# Side-chain recognition between a helical minibinder and glycine cleavage system H protein

The target, a crustacean glycine cleavage system H protein: MTHNLVCVRRIFASIIQTKSLGRLQEQRRSFTASSFLAARLFTPKHEWVDIDGKIGTVGISDHAQQSLGDIVYCQLPNAGQELSQSGECGALESVKAASEVYSPVSGKVIEKNSACEDSPGLINTSCYGEGWLFKIELAKPEETKELMSEEKYLEFLATQE

The starting minibinder, 63 residues long: DEDIERLVKILLKLKKKYKKYKDEGDKKAAKKIIKRIKRVKEILKKYMREKGLKNKYDKYLKL

Co-folded model of the target and the binder:
């Protein structure tokens, strides 16, 4: 019986953790720190949401787009569609795989990013910027408490390896 | 090689769908398929360039 499982990913997680912490530590505290912490919240299925007031912008993480590879097609929820937290609302198809998109929060879709439907490669090149998927008006703002901070998400990724 | 073959299969499947929707008069669906074909061709060109392949798959880019 041979069980030599050496899962030594602490170095990778340490580098990620230090980089995030170093950035926060260099900020001198002022009221602008909250806009500096307009940070994405993450799901275990690798979606992110960036909340500004009642409006959330939703996309997939860099880990997710790297895992999929070149994306050839995406189907996004339409404006007016009502979504439930963790409900399937769209799909991404790559050369190697297809993946469902799950909404991180409950609400009504305000807008889909038609640029991604026209040019799905935006998701690969700018998943946190121009490659956002849709915007949603939150029906249940308290649901954001169940989501991971970016630091917690990076720790989560480290344990998945 | 395997990725290129998958892309060619996707492209051929999309071209079949395009012909079907055109024959049915579904202009909206046909237009969506053209956009998908365009994206698949872009990726196919990229992979062919990376692997230094020529002519074997060029015919699929002309369609």
């Amino acid at each position: 019986m041979t069980h030599n499982l050496v899962c030594v990913r602490r170095i990778f997680a340490s580098i990620i953790q230090t980089k995030s912490l170093g950035r926060l530590q260099e900020q001198r505290r002022s009221f602008t720190a909250s806009s500096f912490l307009a940070a994405r919240l993450f799901t275990p299925k690798h979606e992110w949401v960036d909340i500004d007031g009642k409006i959330g912008t939703v996309g997939i993480s860099d880990h997710a787009q790297q895992s999929l590879g070149d994306i050839v097609y995406c189907q996004l929820p339409n404006a007016g569609q009502e979504l439930s937290q963790s409900g399937e609302c769209g799909a991404l198809e790559s050369v190697k795989a297809a993946s469902e998109v799950y909404s991180p929060v409950s609400g009504k879709v305000i807008e889909k990013n038609s640029a991604c439907e026209d040019s799905p490669g935006l998701i690969n090149t700018s998943c946190y910027g121009e490659g956002w998927l849709f915007k949603i008006e939150l029906a249940k703002p308290e649901e954001t408490k169940e989501l991971m901070s970016e630091e917690k998400y990076l720790e989560f990724l480290a344990t998945q390896e | 090689d395997e990725d290129i073959e998958r892309l060619v299969k996707i492209l051929l499947k999309l071209k079949k769908k395009y012909k079907k929707y055109k024959d049915e008069g579904d202009k909206k669906a046909a237009k969506k398929i053209i956009k998908r074909i365009k994206r698949v061709k872009e990726i196919l060109k990229k992979y062919m360039r990376e692997k230094g392949l020529k002519n074997k798959y060029d015919k699929y880019l002309k369609l």

The site on the target combines a hydrophobic patch (Val72, Tyr73, Val95 and Pro120) with the acidic side chains of Asp70, Glu93, Glu117 and Asp118. The binder presents two helices to it, and all residues numbered below 70 here are the binder's. All structures and effects on binding come from computational prediction, not from laboratory measurement. Each design is compared with the parent sequence, the best one up to that point.

## D3E, K13R, R39Y and K46R

Consider D3E, K13R, R39Y and K46R, which together are predicted to improve binding. On helix 1, Glu3 keeps the packing of Asp3 against target Val95, while Arg13 forms a salt bridge with Glu93 that Lys13 did not. On helix 2, Arg39 hydrogen-bonded to the backbone of target Ile71. Tyr39 instead bonds to the backbone of Gly121 and extends its packing from Val72 to Ser119 and Pro120. Arg46 preserves the salt bridge to Asp70, although the one from Lys35 to Asp118 weakens.

The broader contact may explain the gain, but no single substitution can be credited. All four enter the parent sequence.

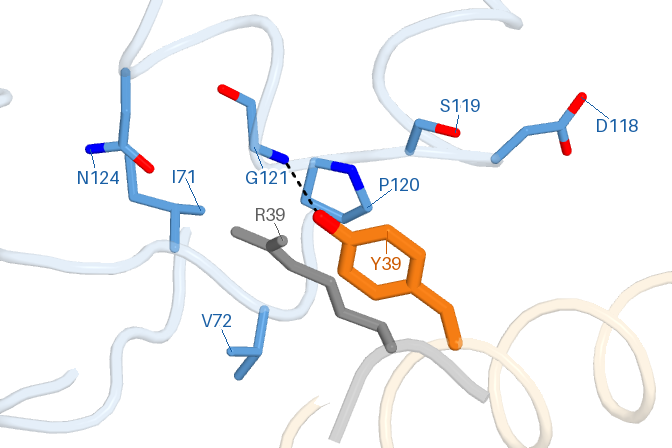
R39Y near target Val72, Ser119, Pro120 and Gly121, with the old side chain gray, the new one orange and target residues blue. Throughout, dashed lines are the polar contacts of just the one model drawn; the text counts only contacts that most of the models share.

## E3D, I10V, K35P and Y47I

The computed verdict on E3D, I10V, K35P and Y47I is greatly reduced binding. No reliable complex emerges. The design shortens the side chains facing target Val95 and Glu93, removes the Tyr47 hydroxyl that bonds to Asp70, and puts a proline, which tends to disrupt helices, into helix 2. Any of these could contribute.

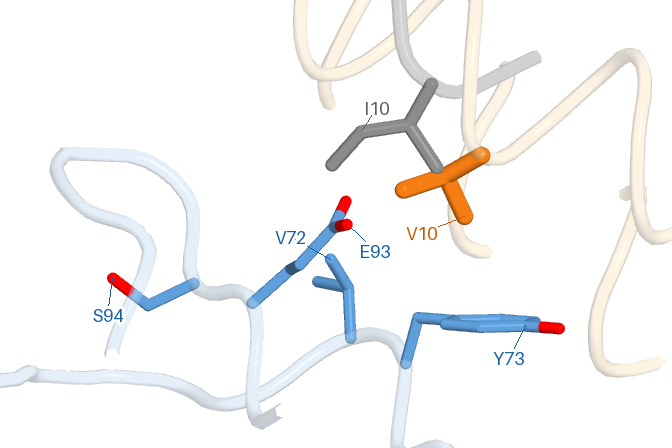
I10V beside target Val72, Tyr73 and Glu93.

## I10L

If I10L were made, predicted binding would be severely compromised. Ile10 packs against target Glu93 in the parent sequence, whereas the leucine variant has no dependable placement. The two residues are isomers, so the position appears sensitive to shape as well as hydrophobicity.

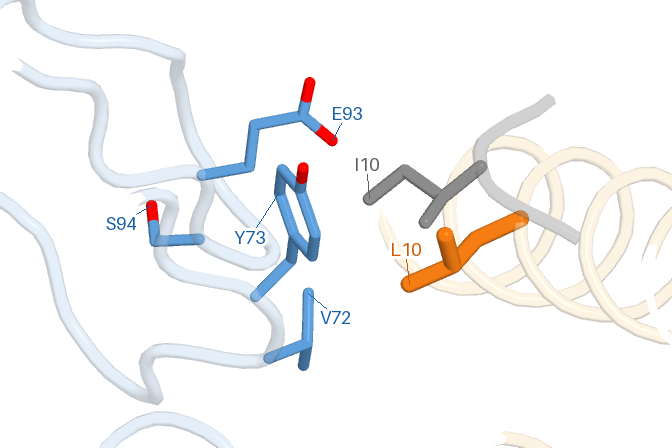
I10L among target Val72, Tyr73, Glu93 and Ser94.

## V40A

With V40A in place, predicted binding rises. Valine and alanine at this helix 2 position both merely graze target Val72, and the differences lie nearby. Ile10 gains packing on Val72 as Ile43 loses it, and Arg36 gains a hydrogen bond to the backbone of Cys74. The smaller side chain may let the helices settle more favorably. Ala40 joins the parent sequence.

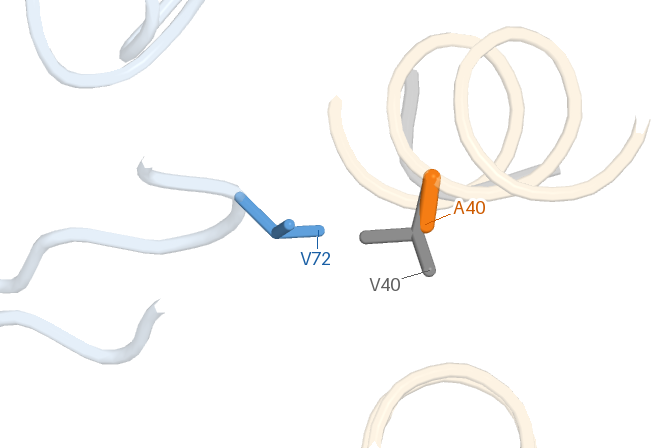
V40A opposite target Val72.

## E2M, E3R, L7M and K35I

For the variant with E2M, E3R, L7M and K35I, the modelled affinity declines steeply, and no credible complex forms. Glu2 has no lasting target contact, but Glu3 packs on Val95, Leu7 spans Val72 and Val95, and Lys35 pairs with Asp118. Reversing one charge, removing another and reshaping the hydrophobic contact are all plausible costs.

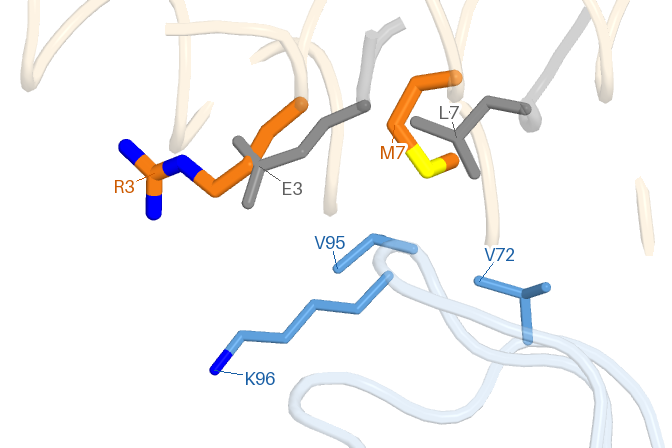
L7M and E3R near target Val72, Val95 and Lys96.

## E3L

Consider E3L, which is predicted to worsen binding greatly. Leucine might seem a natural partner for target Val95, against which Glu3 packs, yet the binder loses its defined position. The contacts do not explain this, though an acidic residue near the start of a helix can help stabilize it.

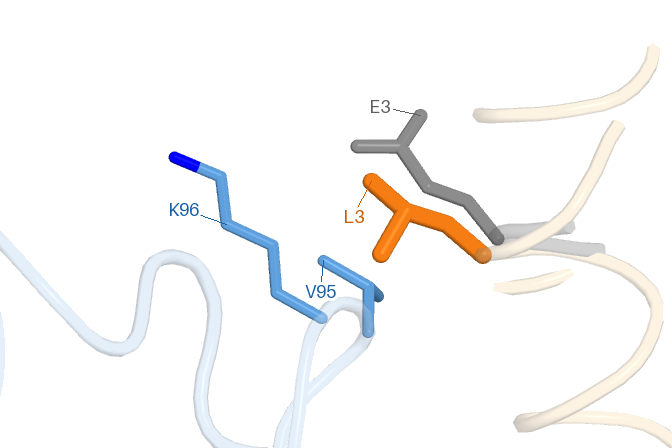
E3L, laid onto the parent's pose, beside target Val95 and Lys96.

## I10F

The predicted verdict on I10F is sharply reduced binding. Ile10 now lies against both Val72 and Glu93 of the target, and with phenylalanine no convincing complex is found. Taken with I10L, this suggests a space that suits isoleucine's branching and accepts neither a different branch point nor a ring.

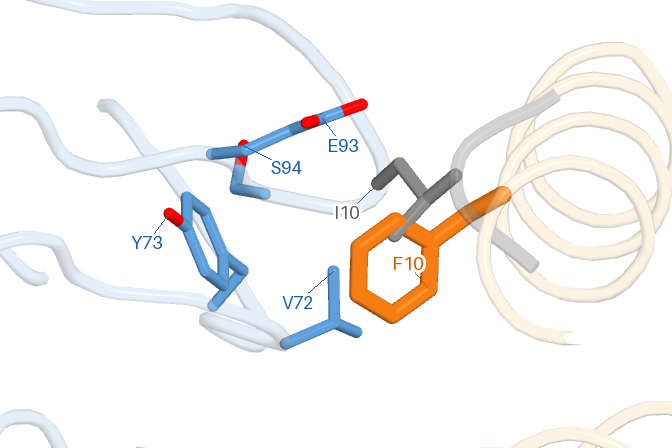
I10F beside target Val72, Tyr73 and Glu93.

## E3D

If E3D alone were made, binding would be expected to suffer badly. Aspartate keeps the charge but is one methylene shorter, and the binder's placement becomes uncertain. Since leucine also fails, both length and charge may matter. However, Asp3 did pack on target Val95 in the starting binder, so the preference may depend on the surrounding sequence.

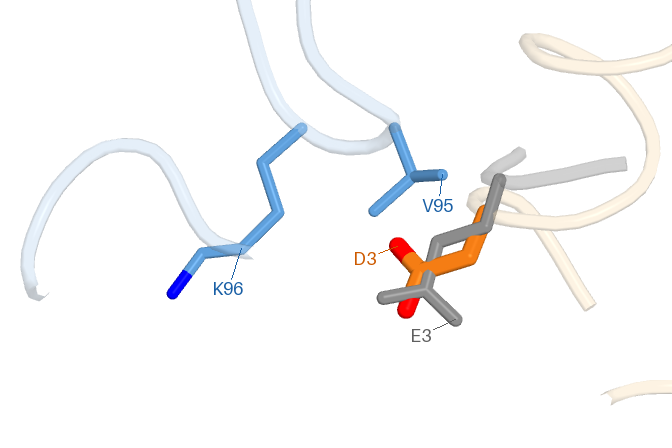
E3D next to target Val95 and Lys96.

## I10V, R13G, K35E and I43K

With I10V, R13G, K35E and I43K in place, computed binding falls drastically, leaving no trustworthy complex. Gly13 cannot form a salt bridge with target Glu93, and Glu35 would face the like charge of Asp118. Val10 offers less packing surface, while Lys43 brings a charge close to Val72 and Val95. These liabilities cannot be separated.

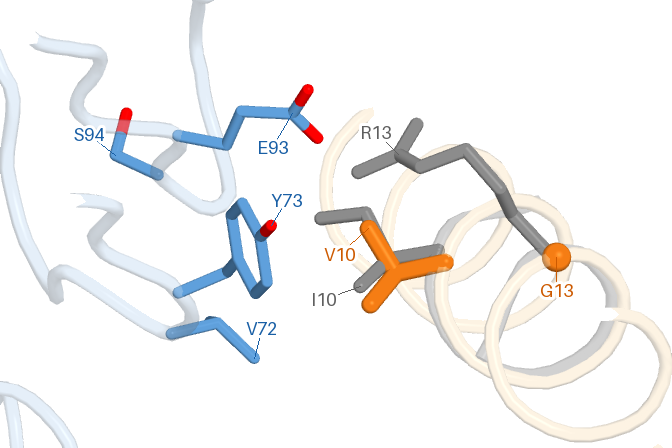
I10V and R13G, laid onto the parent's pose, near target Val72, Tyr73 and Glu93.

## R36L

For the R36L variant, the predicted affinity declines. Arg36 on helix 2 packs on target Tyr73 and Glu117, hydrogen-bonds to Tyr73 and the Cys74 backbone, and forms a salt bridge with Glu117. Leu36 offers only packing, against Tyr73 and Pro120. Despite some gains elsewhere, Leu7, Leu14 and Lys32 lose their packing on Val72, Tyr73 and Glu117, respectively. A nonpolar side chain here seems to disturb the neighboring fit.

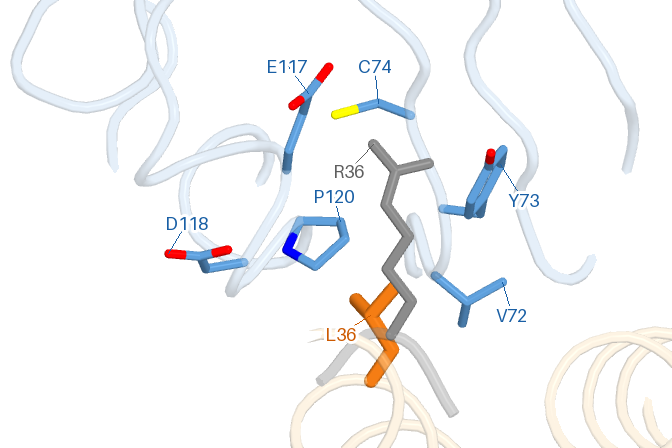
R36L among target Tyr73, Cys74, Glu117 and Pro120.

## Y39M

Consider Y39M, which is modelled as much worse for binding. Tyr39 lies against target Val72, Ser119 and Pro120 and bonds to the Gly121 backbone, while the methionine variant finds no reliable position. A flexible thioether probably cannot replace a flat ring tipped with a hydrogen-bond donor.

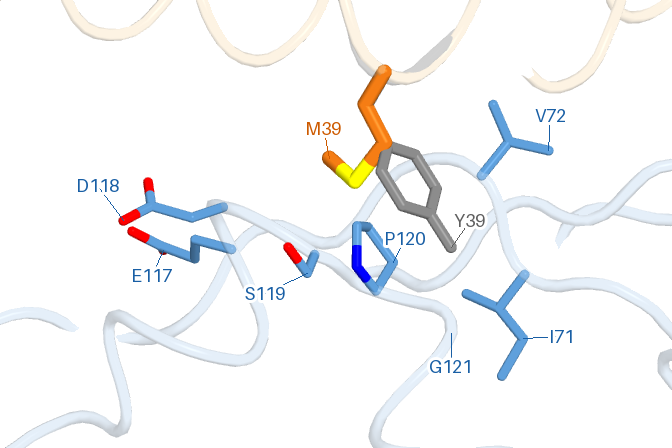
Y39M, laid onto the parent's pose, near target Val72, Ser119, Pro120 and Gly121.

## R6A

The computed verdict on R6A is reduced binding. Arg6 on helix 1 lies along the target loop of Val95, Lys96 and Ala97, whereas Ala6 only brushes Val95. The binder shifts, gaining an Arg36 salt bridge to Glu93 and Ile43 packing on Val72, but Glu3 leaves Val95, and Leu7 and Ile10 leave Val72. Arginine's long side chain apparently helps hold helix 1 in register.

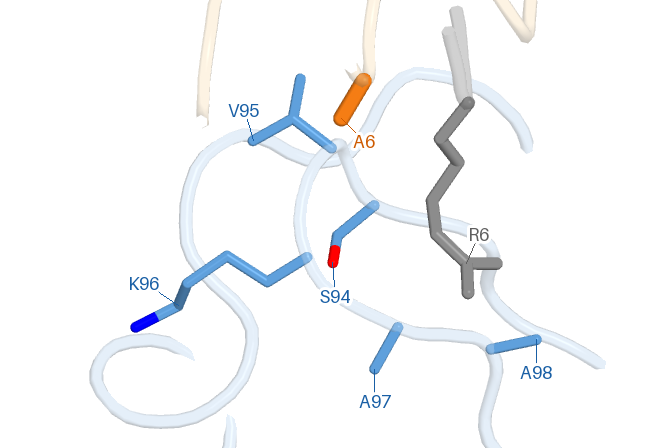
R6A beside target Val95, Lys96 and Ala97.

## K32Y, K35R, R36F and A40L

If K32Y, K35R, R36F and A40L were made, predicted binding would be gravely compromised. No well-defined complex results. The aromatic residues cannot supply the salt bridges that Lys32 and Arg36 make to target Glu117, and Leu40 adds bulk where alanine was favored over valine. Arg35 conserves the charge facing Asp118, but its own effect is hidden by the others.

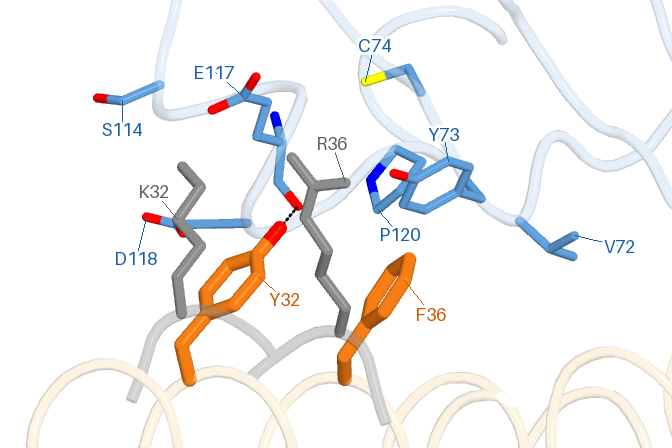
R36F and K32Y near target Tyr73, Cys74 and Glu117.

## R46K

With R46K in place, predicted binding stays about level. Lysine forms a salt bridge with target Asp70 just as arginine does, suggesting that either positive group serves. The parent sequence keeps Arg46.

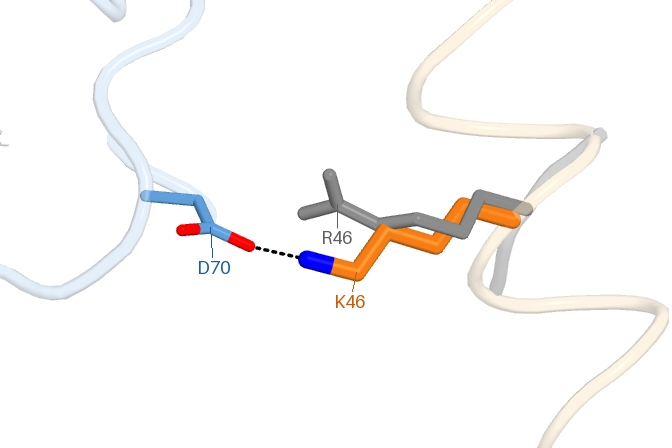
R46K facing target Asp70.

## R6Y, R13Y, K32R and Y39I

For the variant with R6Y, R13Y, K32R and Y39I, the computed affinity declines sharply. Tyr6 packs on target Ser94 and Val95 but gives up Lys96 and Ala97. Tyr13 and Arg32 make no lasting contact, forfeiting their predecessors' salt bridges to Glu93 and Glu117. Ile39 retains Val72 and Pro120 but loses Ser119 and the bond to Gly121.

Arg36 picks up Glu93 and Ile43 meets Val72, but Leu7 and Ile10 leave Val72 and Leu14 leaves Tyr73. The damage appears to be spread over both helices.

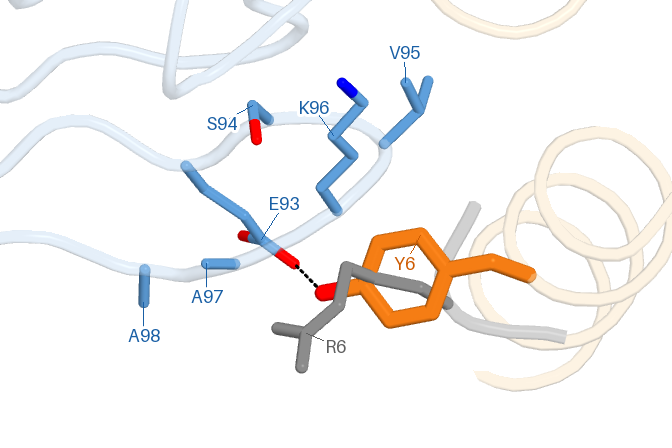
R6Y beside target Ser94, Val95, Lys96 and Ala97.

## E3V, R36Y, Y39V and A40F

Consider E3V, R36Y, Y39V and A40F, which together are expected to worsen binding severely. The binder has no dependable placement. Val3 removes the acidic group near target Val95, Tyr36 cannot pair ionically with Glu117, Val39 lacks the hydroxyl and reach of tyrosine, and Phe40 may crowd Val72. Their shares of the loss are unknown.

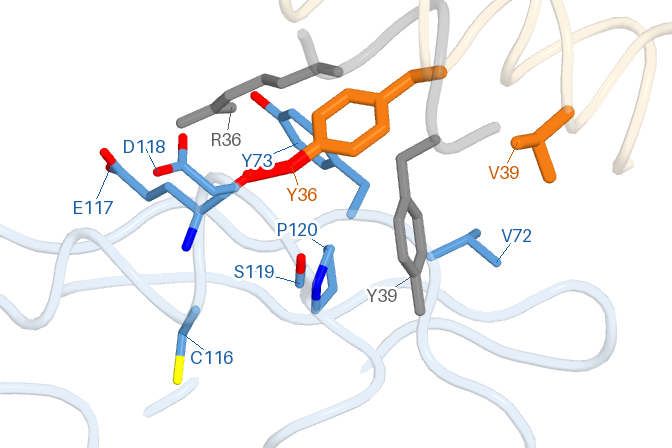
R36Y and Y39V near target Val72, Tyr73, Glu117 and Pro120.

## R36Q

The predicted verdict on R36Q is improved binding. Gln36 keeps the packing on target Tyr73 but gives up arginine's hydrogen bonds and its salt bridge to Glu117, so the contacts alone do not explain the gain. Given the result with leucine, the position may prefer a polar side chain without needing a charge, particularly as Lys32 already pairs with Glu117. Gln36 is carried forward.

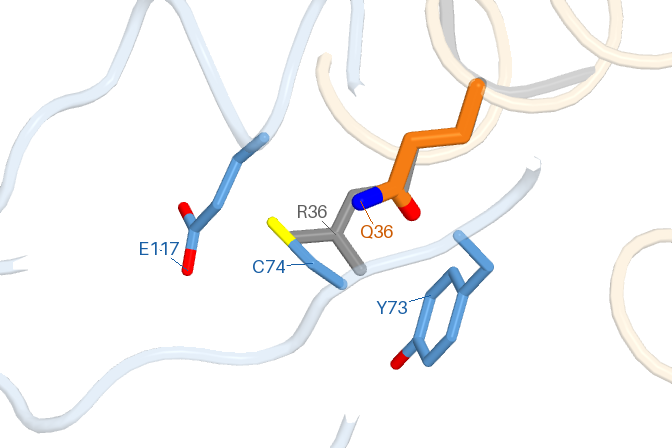
R36Q beside target Tyr73, Cys74 and Glu117.

## The resulting binder

The best design carries D3E, K13R, R36Q, R39Y, V40A and K46R. It has a confidently modelled interface and is predicted to bind far better than the starting binder.

Its sequence: DEEIERLVKILLRLKKKYKKYKDEGDKKAAKKIIKQIKYAKEILKRYMREKGLKNKYDKYLKL

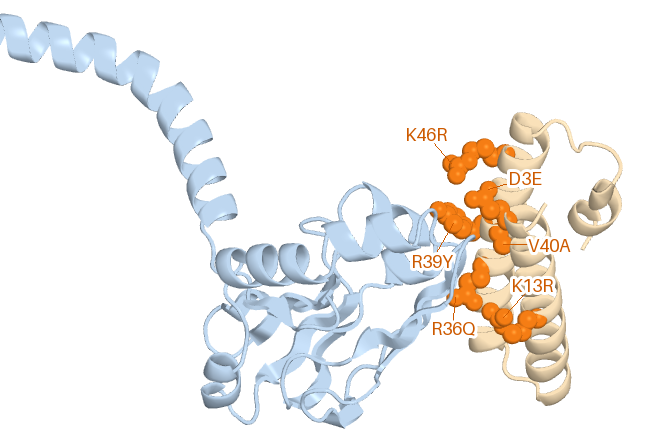
The whole final complex, with the target pale blue, the binder pale orange and side chains that differ from the start as orange spheres.

## What the target asks of a binder

On helix 1, the predictions favor closely fitted packing: Glu3 against target Val95, the long Arg6 along the Val95 to Ala97 loop, Leu7 across Val72 and Val95, and Ile10 on Val72. Leu14 and Lys17 meet Tyr73 through packing and a hydrogen bond, respectively, though neither is varied here.

On helix 2, they favor glutamine at position 36 against target Tyr73, a small residue at 40, and tyrosine at 39 to cover Pro120 and bond to the Gly121 backbone. Tyr47 links Asp70 and Val95.

Around this core, the favored design meets the target's acids with positive charges: Arg13 for Glu93, Lys32 for Glu117, Lys35 for Asp118, and arginine or lysine at 46 for Asp70. Only the last pairing is probed by a single substitution, and R36Q shows that a salt bridge can be dispensable.

The predictions disfavor truncating Arg6 and exchanging Glu3, Ile10 or Tyr39, even for a similar residue. They also disfavor leucine at 36 and, less certainly, bulk at 40. No single substitution to a large hydrophobic residue helps, which suggests that this surface rewards precise shape and well-placed polar groups more than added hydrophobicity.